The binder, a nanobody, covers a stretch of strands, loops and helix on a DUF4387 domain-containing protein from Bacillota, where hydrophobic side chains lie among acidic and basic ones.

Target sequence: MRLMDYAEVIRSKNASPFITTLDIFFSDGEKYQTVRDSEAITPQAIAELYKIPLEDVLGIWFVDECLGIKISFLKPVPSDDPTCADLYGAQQSSPLFELNID

Starting nanobody: DVQLQESGGGSVQAGGSLTLSCTASGLTSNLYVFGWYRQAPGKERELIATITFIRSTKYKDSVQGRFIITRDNTGDNTKSTVTLQMNRLKPEDTAVYYCNTVNVRTDESTWGQGTRVTVSS

A model of the two together, with the target as the first chain:
């Protein structure tokens, strides 16, 4: 099953111009715990999924009290071409949708 | 509350150097990432350098090799000093420079008030 089959909300936001945050919320404690215990959401998995260096994955937090997972990573610093800045903003959550959860 | 105080701005001739400092206080952990931005007159504020809590750094191409960001934290992680060493300054480096930090766990962001750098030809 995919992450989108378990989660109630999967979204992204720009916590700053250089940090992207992914928020995953569940309406059901069993679904949350299934995803948490699957170990599918790791710094390595996020780095591969988003094609970023492992060191740019700043943290993953499992917040049991709100049935939520928070993922933060560093955006690339833009080149001299300002039209290429922040291509990964509002749509960064879509790679998460199809992540396999056993 | 997190507070940032920038210092070190001023006027310098092209080819010169300046060191900017950003002193952060009120930090609640070691999970803060810092960035230096600049805004030239009539232009948008731009990110020029970042440093993570493991001291990994990234630079905008226009400053790579000339600017060096470093950071030093207190042992209890309540304060941090982030420095931007600016070498071989050019007139196009003239801007107001801003320090920013983000608490990665909470996404809370704090900005400094800015420090002016003027590079004359």
């Amino acid at each position: 099953m995919r992450l989108m089959d378990y989660a109630e909300v999967i979204r992204s936001k720009n916590a700053s111009p250089f940090i992207t945050t992914l928020d995953i919320f569940f309406s059901d404690g069993e679904k949350y715990q299934t995803v948490r215990d699957s170990e599918a959401i790791t710094p390595q998995a996020i780095a591969e999924l988003y094609k970023i260096p492992l060191e740019d994955v700043l943290g993953i937090w499992f917040v049991d009290e709100c049935l939520g997972i928070k993922i933060s990573f560093l955006k690339p610093v833009p080149s001299d071409d300002p039209t290429c800045a922040d291509l990964y903003g509002a749509q960064q959550s879509s790679p998460l949708f199809e992540l396999n959860i056993d | 509350d997190v507070q940032l105080q920038e210092s070190g701005g001023g006027s310098v001739q092209a080819g010169g150097s300046l060191t900017l400092s950003c002193t952060a206080s009120g930090l609640t952990s070691n999970l803060y990432v810092f960035g230096w931005y600049r805004q030239a007159p009539g232009k948008e504020r731009e990110l020029i350098a970042t440093i993570t809590f493991i001291r990994s750094t990234k630079y905008k191409d226009s400053v790579q090799g000339r600017f060096i960001i470093t950071r030093d934290n207190t042992g209890d992680n309540t304060k941090s000093t982030v420095t931007l060493q600016m070498n071989r300054l050019k007139p196009e480096d003239t801007a107001v420079y801003y320090c920013n930090t983000v608490n990665v766990r909470t996404d809370e962001s704090t900005w400094g008030q800015g420090t002016r750098v003027t590079v004359s030809s």

Every structure and outcome here is computed, and none comes from a binding measurement. Each variant is made from the template, the best design so far, and compared with it. Residues belong to the nanobody unless marked as the target's, and numbering is sequential, not by an antibody scheme.

Do G35L, T52F and D107Q leave predicted binding better or worse than the template's?

Result: Worse. Gly35 and Thr52 only graze the target, while Asp107 in CDR3 forms salt bridges with target Lys13 and Lys70. Glutamine removes that charge and the other edits add bulk, but the variant cannot be placed reliably, so the cause is unclear.

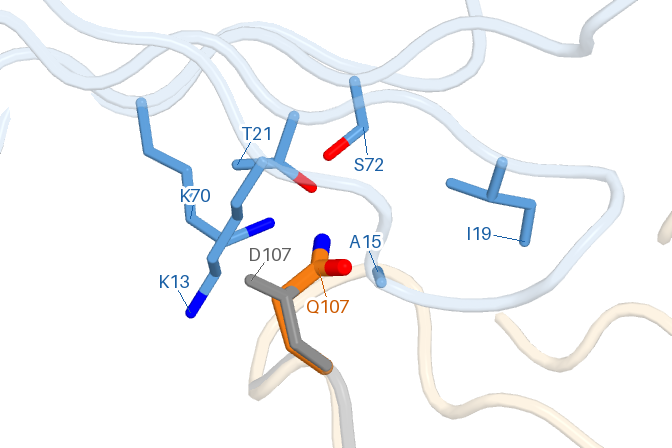
D107Q overlaid on the template's pose, with the old side chain gray, the new one orange, and target residues including Lys13, Thr21 and Lys70 blue. Each close-up shows one of several predicted models, with close polar atoms joined by dashes; the text follows the consensus of the predictions, so the two can differ.

With T50S, S56T and Y59Q, would you expect a stronger or weaker binder?

Result: Weaker, as modelled. In CDR2, Thr50 rests against target Phe18, while Ser56 and Tyr59 skim target Glu55 and Val77. Serine may offer the phenyl ring too little surface, though the new contacts are uncertain.

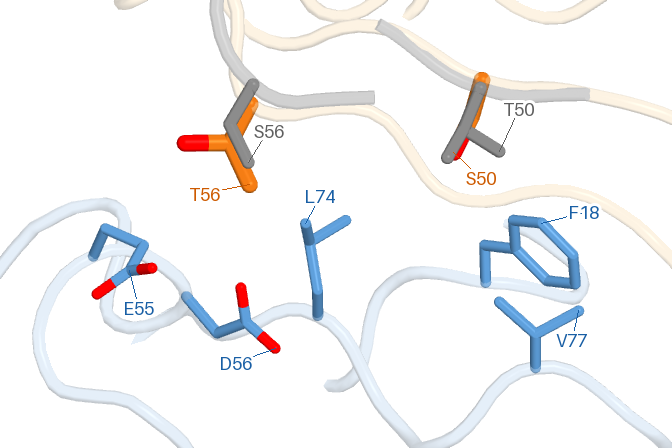
T50S and S56T with target Phe18, Glu55 and Asp56.

Might T50K, T52A and S56K make this a weaker binder?

Result: Yes, it is predicted to be weaker. No dependable arrangement emerges for these CDR2 edits. Lysine at 50 would bring a charge beside target Phe18, plausibly a poor exchange for threonine's packing.

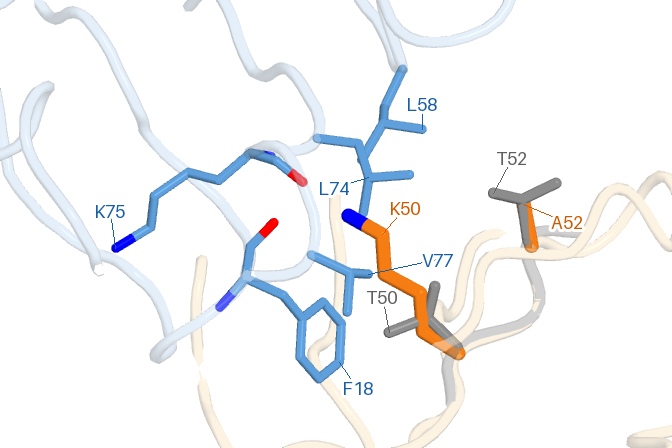
T50K and T52A overlaid on the template's pose, with target Phe18, Leu58 and Leu74.

Does predicted binding rise after T50W, R55G and S56R?

Result: Yes, it rises, and all three edits enter the template. Trp50 keeps threonine's contact with target Phe18 and also reaches target Pro78. Where Ser56 hardly met the target, Arg56 forms salt bridges with its Glu55 and Asp56. Position 55 makes no lasting contact before or after. Elsewhere, Thr52 gains packing against target Leu74, while Val33 loses target Leu58 and Tyr37 loses target Phe18. A broad ring probably suits the hydrophobic loops, and a positive charge the acidic helix, but their contributions cannot be separated.

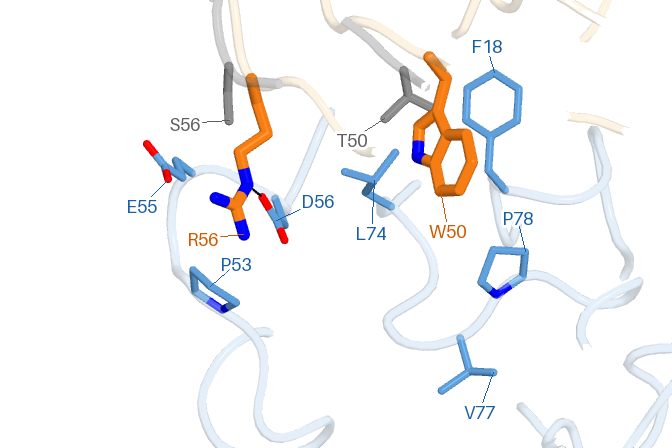
T50W and S56R with target Phe18, Glu55, Asp56 and Pro78.

Is modelled binding better or worse with V102Y, R105K and D107R?

Result: Far worse. In the template's CDR3, Val102 meets target Ile19 and Arg105 lies against target Trp61. The variant's placement is unresolved, but target Lys13 and Lys70, which pair with Asp107, could repel an arginine.

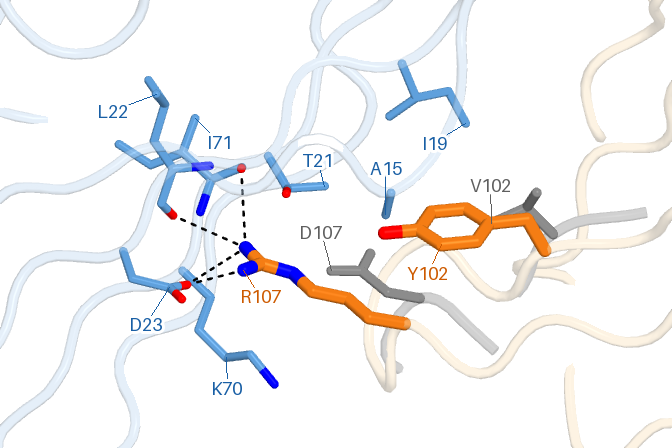
D107R and V102Y with target Ile19, Thr21 and Lys70.

If G35S, T52S and K58D were made, would you call the binder stronger or weaker?

Result: Stronger, by prediction, and this variant becomes the template. Lys58 in CDR2 pairs with target Asp56 and touches target Leu74. Asp58 instead nestles against target Pro76 and Val77, hydrogen bonding to the latter's backbone, so a short acceptor may suit this loop. Ser35 in CDR1 packs against target Phe18, which glycine scarcely reaches, while Ser52 largely gives up target Leu58 and Leu74. Val33 regains target Leu58 and framework Leu47 meets target Val77, although Glu46 comes near the like-charged target Asp80. No single edit can take the credit.

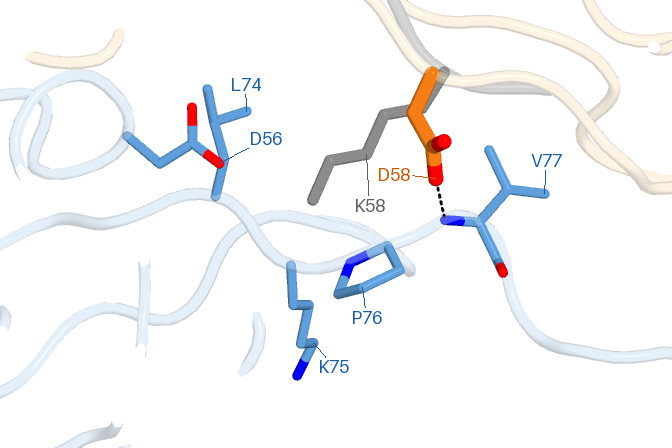
K58D with target Asp56, Pro76 and Val77.

Could S35V, W50K and V102L weaken the binder?

Result: Yes, predicted binding is far weaker. Trp50 contacts target Phe18 and Leu74 and hydrogen bonds to the backbone of target Lys75. Lysine probably cannot replace that ring, and larger residues at 35 and 102 might crowd target Phe18 and Ile19, but there is no trustworthy structure to check.

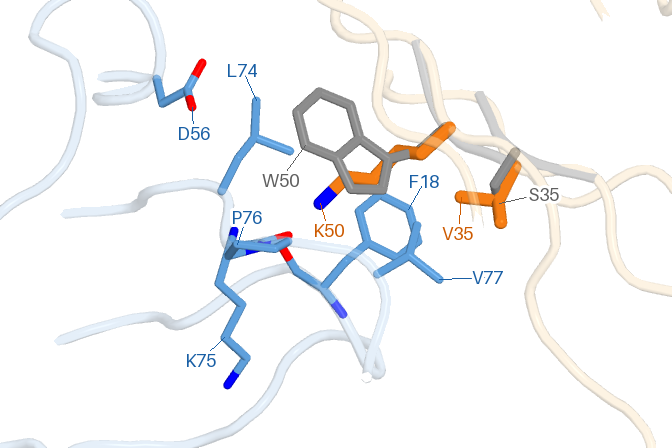
W50K and S35V overlaid on the template's pose, with target Phe18, Leu74 and Lys75.

Does computed affinity go up with V33Q, D58E and V102T?

Result: No, it falls steeply. Val33 in CDR1 sits against target Phe18, Ile19 and Leu58, and Val102 shares that isoleucine. Polar replacements may suit this greasy patch poorly, and glutamate may be too long for Asp58's hydrogen bond. The new geometry is undetermined.

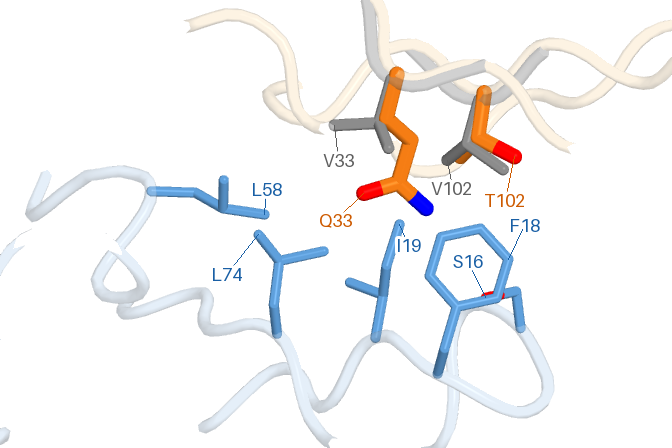
V33Q and V102T overlaid on the template's pose, with target Phe18, Ile19 and Leu58.

Do S35D, V104A and D107N leave the nanobody binding better or worse?

Result: Far worse in the prediction. Ser35 adjoins target Phe18, Val104 touches target Leu58 and Trp61, and Asp107 pairs with two target lysines. Burying aspartate beside the phenyl ring is one possible cost, but without a credible complex the blame stays unassigned.

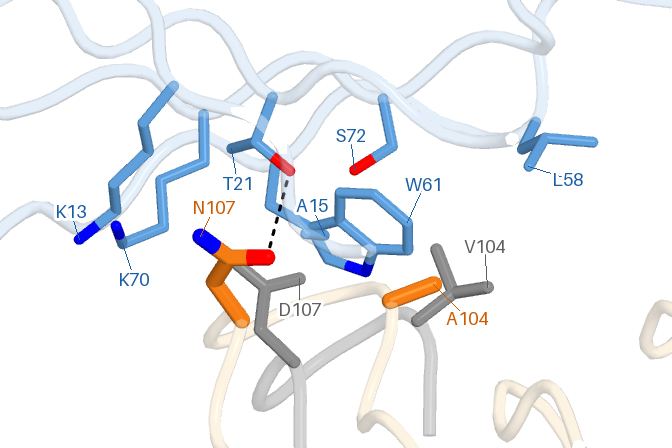
D107N and V104A with target Lys13, Leu58, Trp61 and Lys70.

Would R56S, R105M and D107W give a stronger or weaker binder?

Result: A much weaker one is predicted. Serine cannot keep Arg56's salt bridge to target Asp56, and tryptophan may not fit where Asp107 meets target Ala15 and Thr21. Whether methionine preserves Arg105's contact with target Trp61 is unknown, as the variant has no settled position.

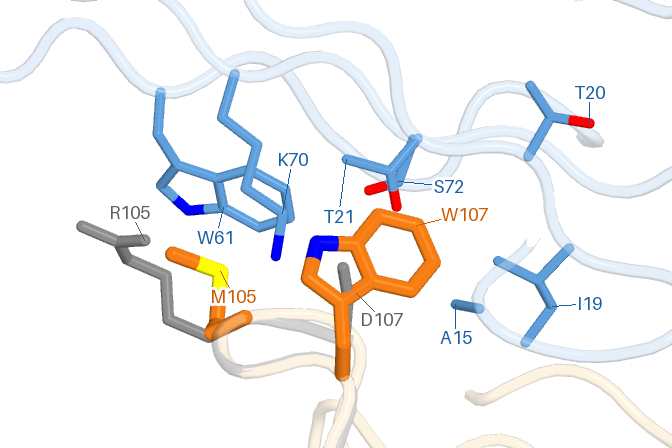
D107W and R105M overlaid on the template's pose, with target Ala15, Thr21, Trp61 and Lys70.

Is the binder any weaker with I54L, V102K and R105S?

Result: Yes, far weaker as computed. The template's Ile54, Val102 and Arg105 lean on target Glu55, Ile19 and Trp61, respectively. The new contacts cannot be read with confidence, but lysine may put charge against the isoleucine, and serine may leave the tryptophan uncovered.

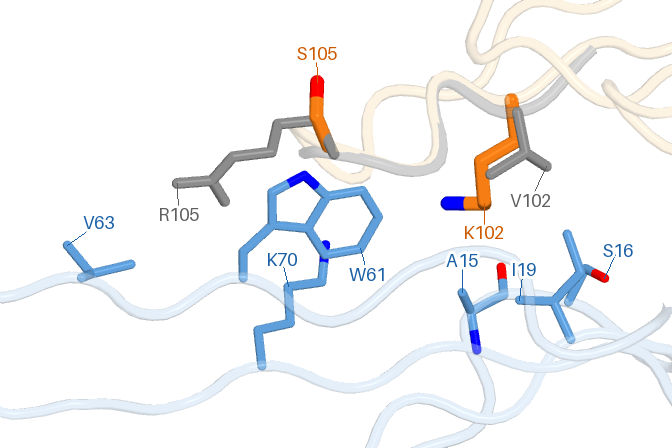
R105S and V102K overlaid on the template's pose, with target Ile19, Trp61 and Lys70.

Does binding increase after I54V, D58G and R105D?

Result: No, predicted binding drops sharply. All three side chains shrink, and no reliable fit is found. Glycine presumably forfeits Asp58's hold on target Pro76 and Val77, while aspartate offers target Trp61 less surface than Arg105 does.

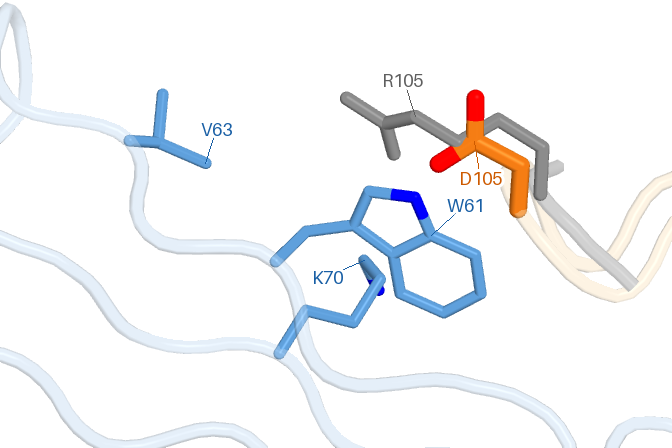
R105D with target Trp61, Val63 and Lys70.

Compared with the template, is binding better or worse after S35K, S52T and D107N?

Result: Far worse, as modelled. Lysine may be too long and charged for Ser35's place against target Phe18. Thr52 restores an earlier residue at a marginal contact, and asparagine cannot form Asp107's salt bridges. The variant's orientation is too uncertain to separate these effects.

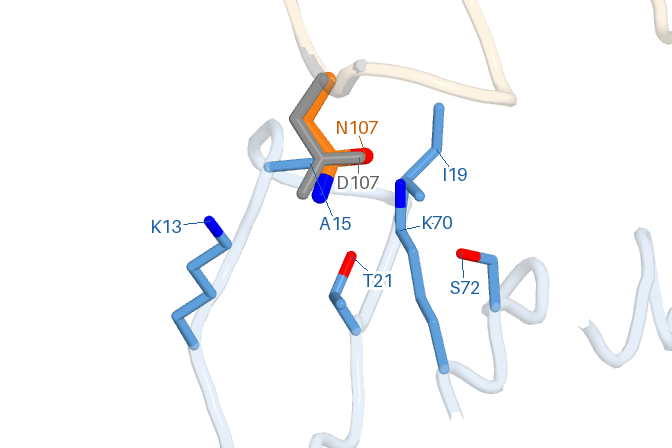
D107N overlaid on the template's pose, with target Lys13, Thr21 and Lys70.

Would you expect F53W, R56I and R105L to strengthen or weaken binding?

Result: They weaken predicted binding greatly. Isoleucine removes the charge that pairs Arg56 with target Asp56, and tryptophan could overfill Phe53's spot on target Leu58. How leucine would replace Arg105 against target Trp61 remains unresolved, like the rest of this complex.

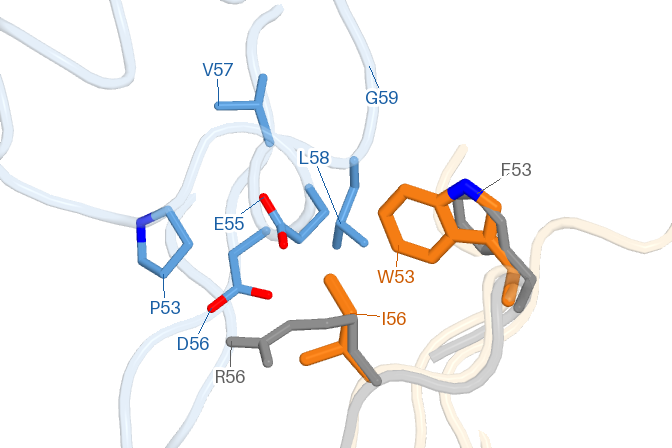
R56I and F53W overlaid on the template's pose, with target Glu55, Asp56 and Leu58.

Might S52T, R56S and D58K produce a weaker binder?

Result: Yes, a far weaker one by prediction. Each edit restores a starting residue, yet no convincing complex forms. Ser52 makes little contact, so losing both Arg56's salt bridge to target Asp56 and Asp58's hydrogen bond to target Val77 seems the likelier cost.

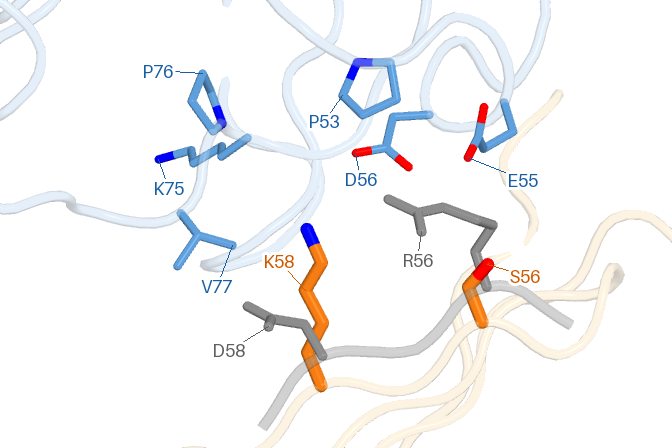
D58K and R56S with target Glu55, Asp56, Pro76 and Val77.

Does modelled affinity climb with D58T, R105D and D107Y?

Result: No, it falls a long way. These edits alter contacts with target Val77, Trp61 and Lys70 at once, and the resulting arrangement is doubtful. Aspartate may again be a poor partner for the tryptophan, and tyrosine may be too bulky at 107.

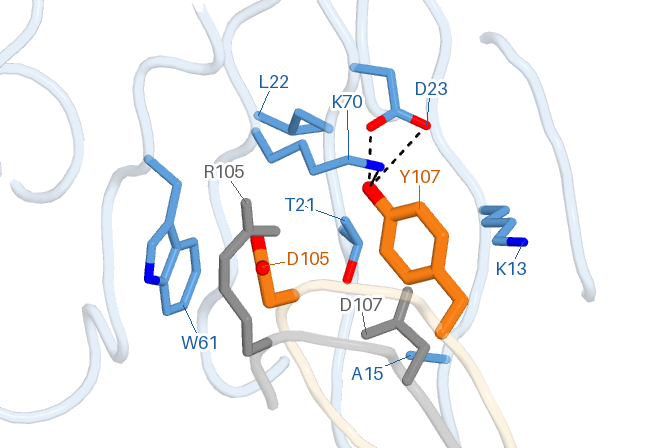
D107Y and R105D with target Lys13, Trp61 and Lys70.

With W50V, R56H and V104D, is the nanobody expected to hold the target more or less tightly than the template does?

Result: Far less tightly, as computed. Valine would cover less of target Phe18 than Trp50 does, mostly neutral histidine is probably a poor substitute in Arg56's salt bridge, and Asp104 would bring charge to target Leu58 and Trp61. These are inferences, since the variant cannot be positioned securely.

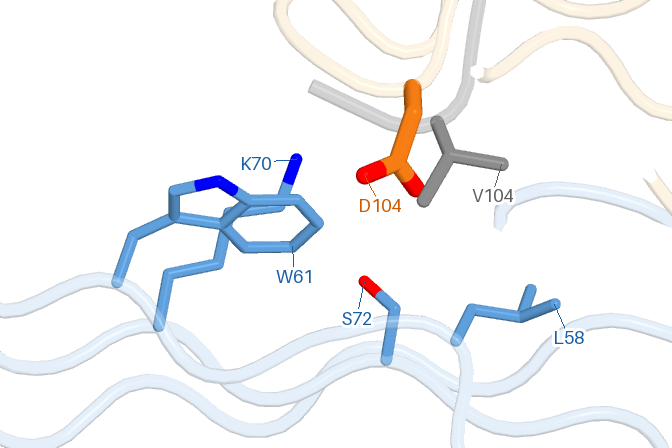
V104D overlaid on the template's pose, with target Leu58, Trp61 and Lys70.

If V104A, R105F and D107S were made, would the binder be stronger or weaker?

Result: It is predicted to be stronger, and the edits are kept. Phe105 retains arginine's contact with target Trp61 and its backbone hydrogen bond to target Lys70, and adds packing against that lysine and target Val63. Ala104 stays on target Leu58 but leaves target Trp61, and its backbone hydrogen bond moves from target Lys70 to Ser72. Ser107 only brushes the target, giving up both salt bridges and the hydrogen bond to target Thr21. Those bonds are therefore dispensable in this combination, perhaps because wider aromatic packing compensates.

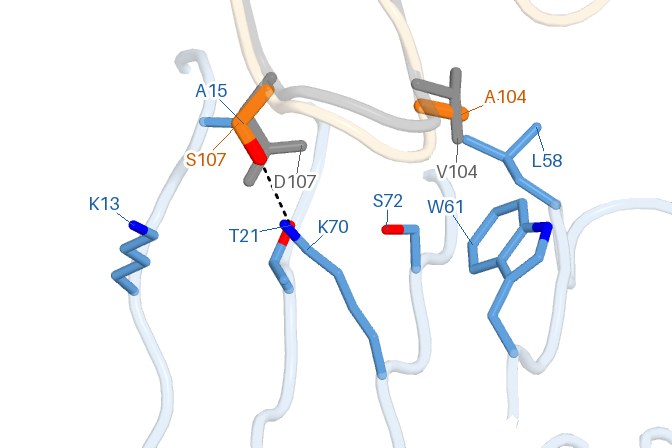
D107S and V104A with target Lys13, Leu58, Lys70 and Ser72.

This variant is the best overall and is predicted to bind far better than the starting nanobody. It carries G35S, T50W, T52S, R55G, S56R, K58D, V104A, R105F and D107S.

Final nanobody: DVQLQESGGGSVQAGGSLTLSCTASGLTSNLYVFSWYRQAPGKERELIAWISFIGRTDYKDSVQGRFIITRDNTGDNTKSTVTLQMNRLKPEDTAVYYCNTVNAFTSESTWGQGTRVTVSS

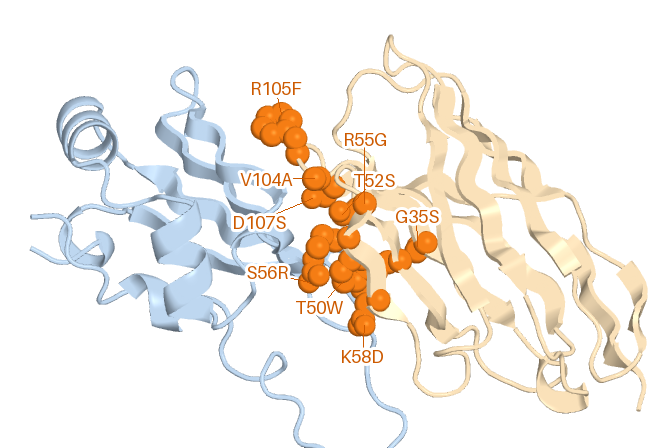
The whole final complex, with the target pale blue, the binder pale orange and the side chains that differ from the start as orange spheres.

Against this target, the predictions favor aromatic side chains on two hydrophobic patches: Trp50 on target Phe18 and Leu74, and Phe105 on target Trp61 and Val63. Nonpolar Val33, Phe53, Val102 and Ala104 together cover target Ile19 and Leu58, with a small Ser35 beside target Phe18. The favored polar contacts are a positive Arg56 facing target Asp56, a short Asp58 bonding to the backbone of target Val77, and CDR3 backbone hydrogen bonds to target Lys70 and Ser72. Alongside Ala104 and Phe105, position 107 can be small and neutral.

The predictions disfavor variants that put lysine at 35, 50 or 102, aspartate at 35, 104 or 105, or a bulky residue at 107, and those that give up Trp50, Arg56, Asp58 or Val102. Because every variant combines three edits, these preferences describe combinations more securely than any single residue.